The surface this nanobody covers has two parts: one face of a helix and the beta strands beside it. Together they offer hydrophobic side chains, a few charges and a stretch of backbone open to hydrogen bonding. They belong to an acylphosphatase from Armatimonadota, and the sequence shown may be a single domain of it.

Target sequence: MIRLSAKVQGHVQGVGFRYWAHHTAQRLTGMGGGYVKNLADGSVEVEAEALERAPLQAFLAELHRGPAQAQVTAVEAHWEEEVEGRHLAFRVV

Starting nanobody: DVQLVESGGGSVQAGGSLRLSCAASGKRISDLQMGWFRQAPGKEREGVAAGVAVIDKTYYADSVKGRFTVSLDNAENTVYLQMNSLKPEDTALYYCAASEIWYTAYLRPENYKYWGQGTQVTVSS

Structure prediction before any mutation:
Amino acid sequence: MIRLSAKVQGHVQGVGFRYWAHHTAQRLTGMGGGYVKNLADGSVEVEAEALERAPLQAFLAELHRGPAQAQVTAVEAHWEEEVEGRHLAFRVV
Amino acid sequence: DVQLVESGGGSVQAGGSLRLSCAASGKRISDLQMGWFRQAPGKEREGVAAGVAVIDKTYYADSVKGRFTVSLDNAENTVYLQMNSLKPEDTALYYCAASEIWYTAYLRPENYKYWGQGTQVTVSS
């Protein structure tokens, strides 16, 4: 599998970001499991897995935008290829 | 490690055009935020343009909008800056830069980790 790990910074907590990310992941064809989590420093941490890169790239592009109430100022992203999946579903943590 | 090599600089008369190239190695430019910067003598380095492949967007300083165009060639792992309608004020050393972190402040040099050596652009009256 391919794994995308992202850290999203800005005005991204308390704006429906995690709920929006969950729904976005479920709408993208070919997306596997993962999680979305608020961090203590005000950022949002996201992990997602898929068999192909394309759905993860679409998800990453969505993370740059965020929900309407969010203001995203930075996205850090890391890719791991040829990994075993570790998520059965995409979860809000 | 990302390495960046600029080329295409030179001398041109006002109103002319140049195309700068930045060949990248070490990572795919599709996984990077790519930027063009310039520094004139006695001035601070300033952002000129940026390309963000993941969202298929380009960004420009107000001083170059409508005259300069950034494009990315993923197959050649190369970023271009097409500079049209050049003015003497565009005379500077031009740098290619890259970052692994996608900042929305795309034209701030502090947000870029990797830098090329620069290529000189000189525009005469």

All structures and binding effects described here come from computation, with no laboratory measurement behind them. Residues are numbered sequentially along each chain, without an antibody numbering scheme. Each round alters the parent sequence, meaning the best design so far, and is judged against it.

At the start, the binder's CDR1 loop brings R28 and D31 to the target's charged R53 and E81. In CDR2, V54 and I55 rest on the target helix, while CDR3 residues 101 to 104 run along the target strand from E76 to T73.

## Round 1: W102M

Q: What happens when W102M puts methionine in place of a CDR3 tryptophan?

A: Predicted affinity falls sharply. The tryptophan lies against the target's H64 and V75, and its backbone hydrogen-bonds to that of V75. The variant cannot be placed reliably on the target. A slender, flexible methionine may support this strand pairing less well than the rigid ring.

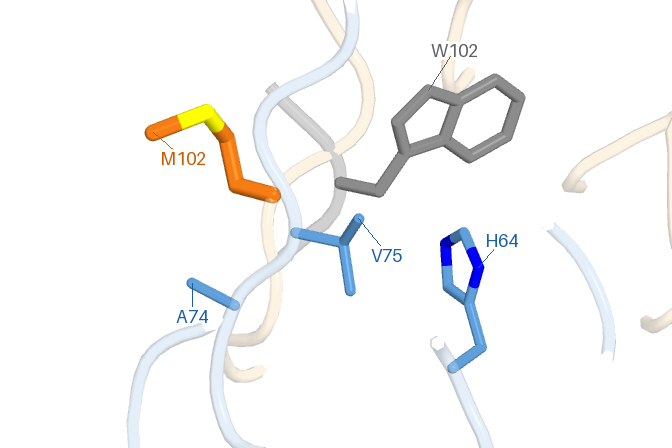
W102M laid onto the earlier pose, with the old side chain gray, the new one orange and target H64, A74 and V75 blue. In every panel, a dashed line is a polar contact in that particular model; a bond that most other predictions lack is treated as absent in the text.

## Round 2: R28G

Q: How does the design respond to R28G, which removes a CDR1 side chain?

A: The predicted effect is negative. Arginine forms a salt bridge with the target's E81, though it also sits near the like charge of target R53. With glycine, the binding geometry is uncertain. The cost could come from the missing side chain or from a looser loop.

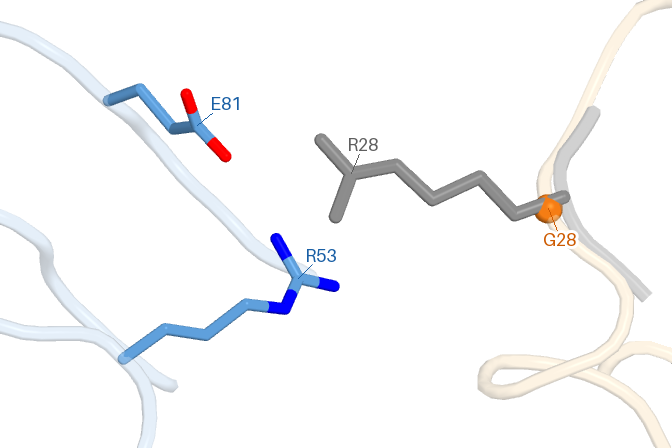
R28G beside target R53 and E81.

## Round 3: R28D

Q: What about reversing the charge there with R28D?

A: This is a predicted loss. Aspartate might in principle suit the target's R53, but it gives up the salt bridge to E81 and could repel that residue. No dependable pose emerges to show what it does.

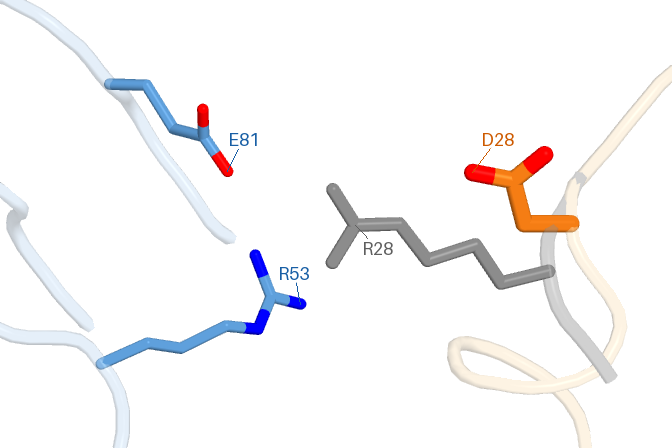
R28D with target R53 and E81.

## Round 4: R28F

Q: And if R28F puts an aromatic ring in that position?

A: Predicted affinity is about level, and the parent sequence stays. Phenylalanine loses the bridge to target E81 and finds no lasting contact of its own, so the bridge appears dispensable. Perhaps a large side chain supports the loop, or relief from repulsion by target R53 offsets the loss.

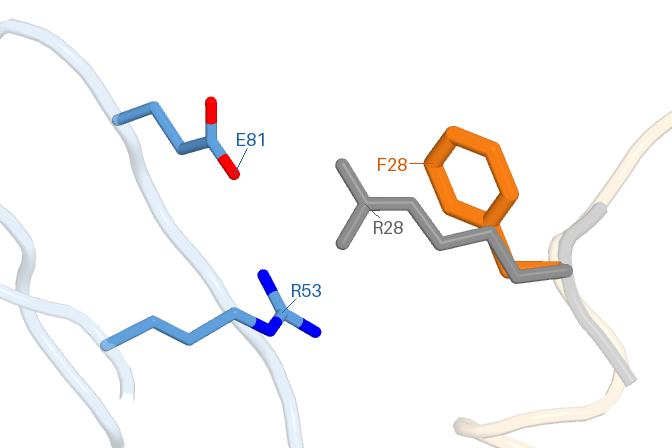
R28F near target R53 and E81.

## Round 5: V54L

Q: What does V54L do by adding one carbon in CDR2?

A: It brings a predicted gain and enters the parent sequence. Valine touches only L60 on the target helix, whereas leucine also reaches Q57 and A61. These residues lie on neighboring turns, and the longer hydrophobic side chain probably fills the space between them better.

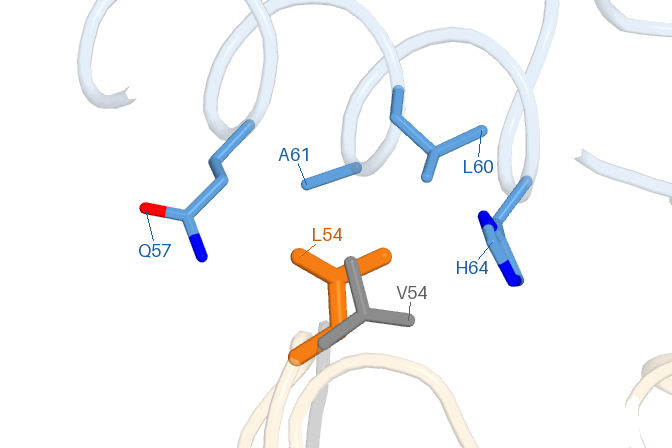
V54L against target Q57, L60, A61 and H64.

## Round 6: I101R

Q: How does a positive charge in CDR3, from I101R, fare?

A: Predicted affinity falls. Arginine keeps isoleucine's contact with target E76 and adds a hydrogen bond to target Q9, while the binder's W102 picks up target T73. These added contacts do not explain the result, and isoleucine stays.

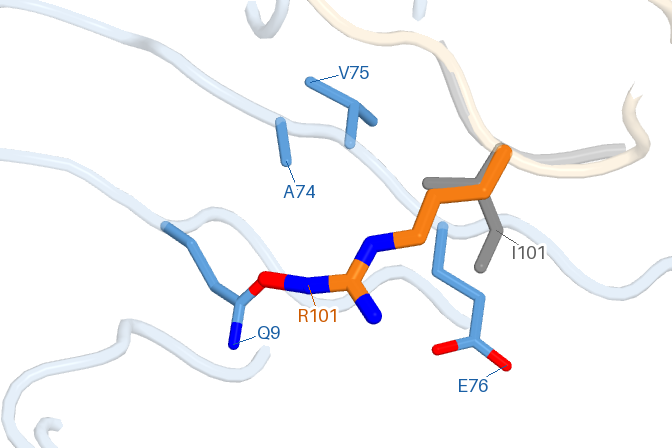
I101R among target Q9, A74, V75 and E76.

## Round 7: R28L/L54N

Q: What follows when R28L/L54N alters CDR1 and CDR2 together?

A: A large predicted loss follows, with no trustworthy pose. Leucine cannot replace arginine's salt bridge to target E81, and polar asparagine seems a poor substitute for the leucine lying on target Q57, L60 and A61. Neither change is tested alone, so their shares are unknown.

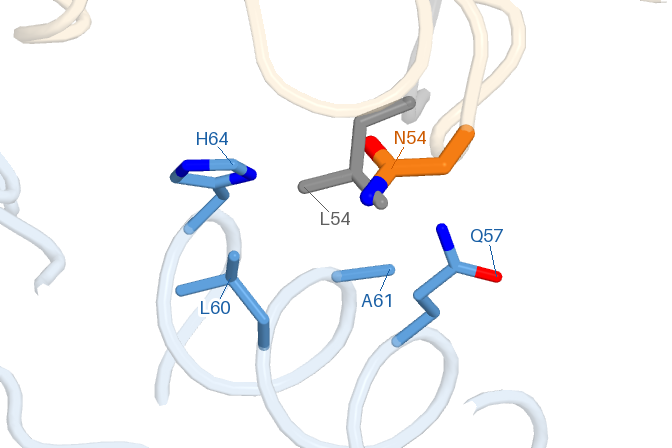
The L54N change with target Q57, L60, A61 and H64.

## Round 8: W102L

Q: Where does W102L, with a branched side chain in place of the ring, leave the design?

A: The predicted effect is roughly neutral, and tryptophan is retained. Leucine keeps the contact with target H64 and the backbone bond to V75, but no longer nestles against V75. The binder's D31 also loses a hydrogen bond to target W79. In this parent sequence, at least, an aromatic ring seems optional.

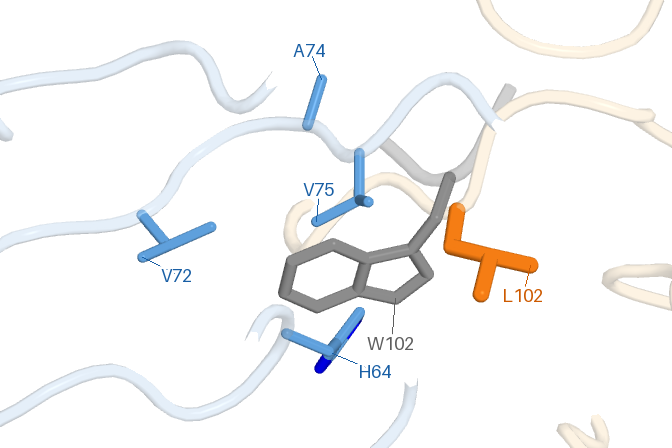
W102L beside target H64, V72, A74 and V75.

## Round 9: I101P

Q: What comes of placing proline in CDR3 with I101P?

A: The predicted effect is strongly negative. Isoleucine rests on target E76, while the proline variant has no well-defined placement. Proline restricts the backbone and lacks an amide hydrogen, so it may distort the segment that pairs with the target strand.

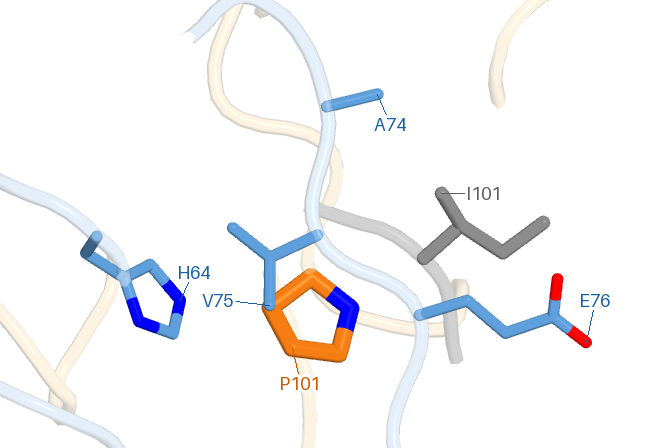
I101P laid onto the earlier pose, with target H64, A74, V75 and E76.

## Round 10: D31F

Q: How does D31F, exchanging a CDR1 acid for an aromatic ring, turn out?

A: Predicted affinity falls steeply. Aspartate makes a salt bridge with target R53 and a hydrogen bond to target W79. Phenylalanine's side chain can make neither, which may be why the complex is no longer modelled with confidence.

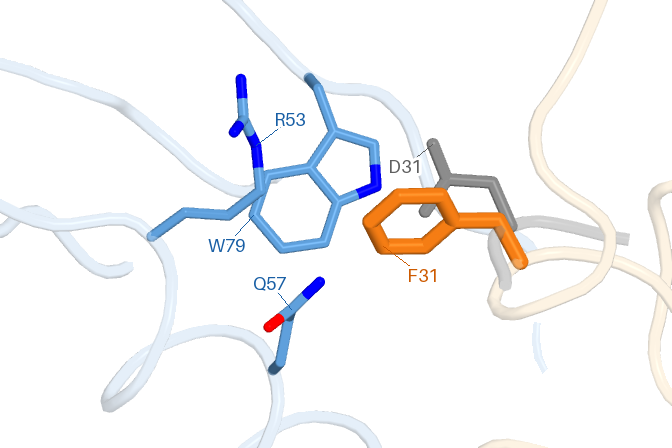
D31F near target R53, Q57 and W79.

## Round 11: I55F

Q: What is the effect of enlarging a CDR2 side chain with I55F?

A: The result is a predicted loss. Both residues touch target A61 and H64, but with phenylalanine the binder's D31 loses its bond to target W79, and its W102 loses packing against target V75. The bulkier ring may nudge the other loops out of place.

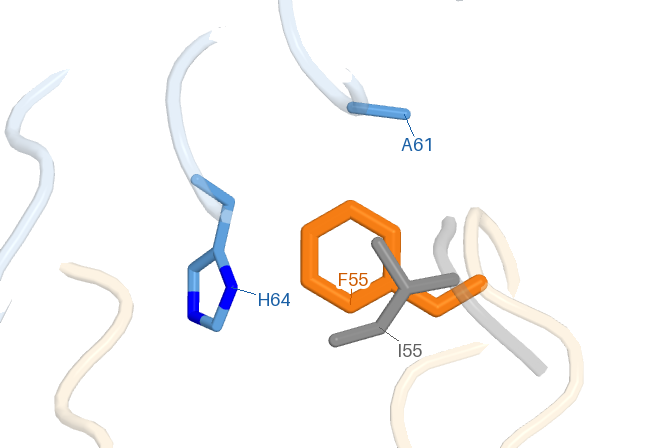
I55F against target A61 and H64.

## Round 12: R28T/W102M

Q: How do CDR1 and CDR3 take the paired changes R28T/W102M?

A: The predicted loss is large, and the pose is unresolved. The pair removes both the arginine that meets target R53 and E81 and the ring that covers H64 and V75. Round 1 suggests that methionine could account for this, but threonine's part is not isolated.

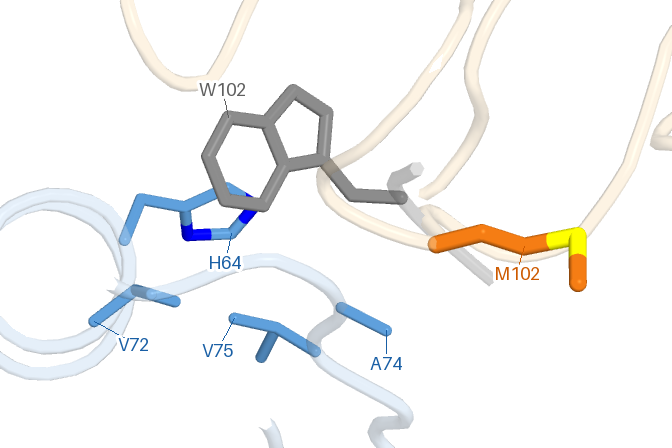
The W102M change laid onto the earlier pose, with target H64, V72, A74 and V75.

## Round 13: D31I

Q: What does a branched hydrophobic residue do in CDR1, with D31I?

A: Its predicted effect is strongly negative, and no reliable pose is found. Like phenylalanine, isoleucine cannot reproduce aspartate's polar links to target R53 and W79. Two differently shaped replacements now point to the carboxylate as the likely requirement.

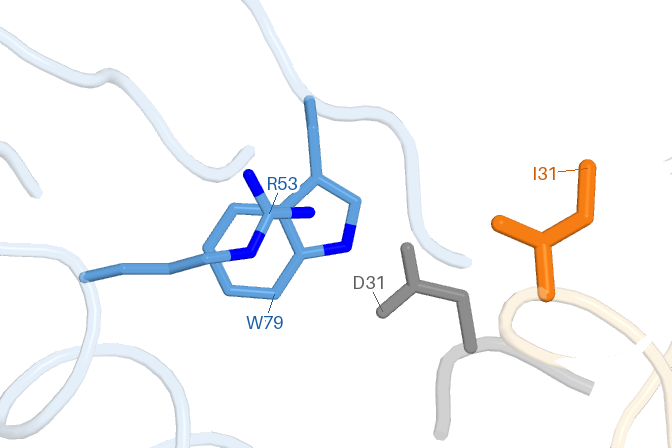
D31I beside target R53 and W79.

## Round 14: Y103S

Q: What happens when Y103S trims a CDR3 tyrosine to serine?

A: Predicted affinity rises, and the change is carried forward. Tyrosine leans on target A74, whereas serine only grazes T73 and A74. Elsewhere, the binder's W102 gains contact with target T73, and its D31 settles against target W79. Removing the ring may let the whole binder sit closer.

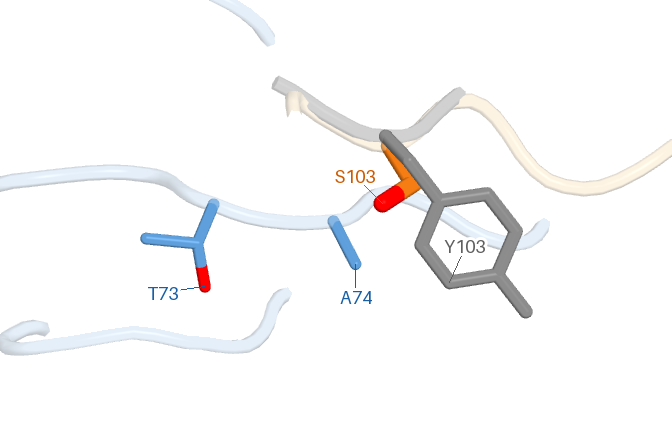
Y103S next to target T73 and A74.

## Round 15: L54V/W102S

Q: How does L54V/W102S, with smaller residues in CDR2 and CDR3, compare?

A: It gives a large predicted loss and an uncertain pose. In the parent sequence, W102 spans target H64 and V72 through V75, a surface serine is too small to cover. Valine also undoes the predicted gain of round 5 on the helix, so both changes may contribute.

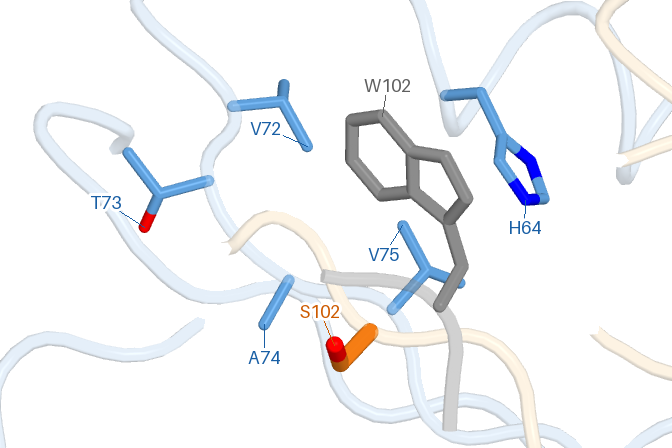
The W102S change laid onto the earlier pose, with target H64 and V72 through V75.

## Round 16: I101K/T104K

Q: What do two CDR3 lysines, I101K/T104K, bring?

A: The predicted effect is positive, and both join the parent sequence. K101 keeps the contact with target E76 and adds a hydrogen bond to Q9. K104, like threonine, lies against target T73 and bonds to its backbone. Positive charge near E76 may help, but arginine made the same contacts in round 6 with a predicted loss, and neither lysine can be credited alone.

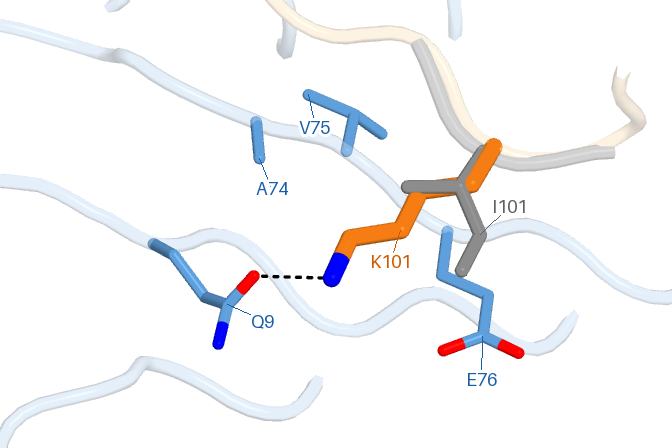
The I101K change among target Q9, A74, V75 and E76.

## Round 17: I55T

Q: What results from I55T, which puts a hydroxyl group in CDR2?

A: Predicted affinity falls a long way. Isoleucine covers target A61 and H64, while threonine reaches only H64. Taken with I55F, this suggests that the spot suits a hydrophobic side chain of intermediate size.

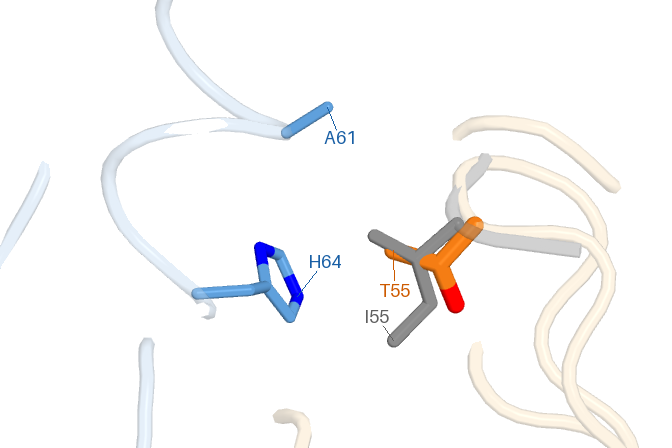
I55T against target A61 and H64.

## Round 18: K104L

Q: How does the design fare when K104L makes a CDR3 residue hydrophobic?

A: There is a large predicted loss, so lysine stays. Leucine preserves both the packing and the backbone bond with target T73, leaving the result unexplained by contacts. Lysine's charge or its ease in water may matter.

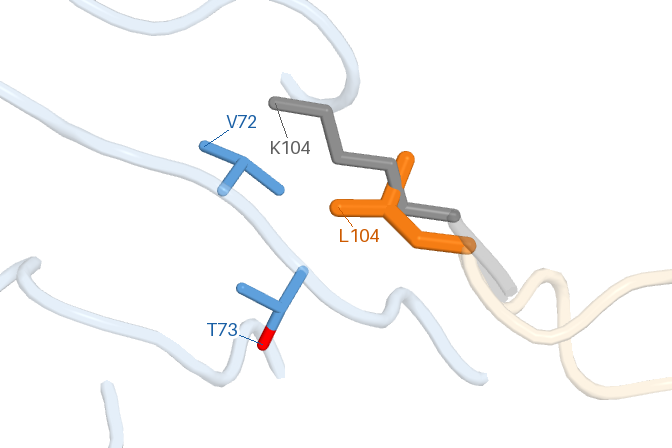
K104L beside target V72 and T73.

## What the target wants

The best design carries V54L/I101K/Y103S/T104K. It shows a large predicted gain over the start, and its interface is modelled with confidence.

Final sequence: DVQLVESGGGSVQAGGSLRLSCAASGKRISDLQMGWFRQAPGKEREGVAAGVALIDKTYYADSVKGRFTVSLDNAENTVYLQMNSLKPEDTALYYCAASEKWSKAYLRPENYKYWGQGTQVTVSS

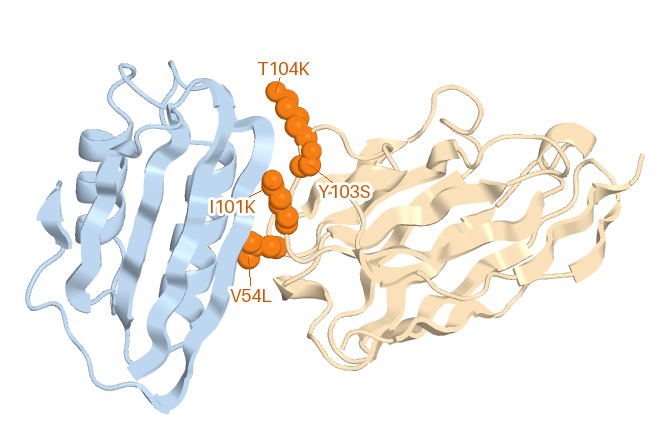
The final complex, with the target pale blue, the binder pale orange and the side chains that differ from the start as orange spheres.

Along the target strand, the predictions favor backbone hydrogen bonds from binder positions 102 and 104 to target V75 and T73. They favor tryptophan at 102, with leucine tolerated in the one setting tried, a small serine at 103, and lysines at 101 and 104 as a pair.

On the target helix, they favor medium-sized aliphatic side chains: binder L54 across Q57, L60 and A61, and binder I55 across A61 and H64. In CDR1, they favor aspartate at 31, facing target R53 and W79, while position 28 accepts arginine or phenylalanine.

The predictions weigh against glycine or aspartate at binder position 28, hydrophobic residues at 31, phenylalanine or threonine at 55, proline or a lone change to arginine at 101, methionine at 102 and leucine at 104. They also caution against judging a change by its added contacts alone, since a smaller side chain may let its neighbors fit better.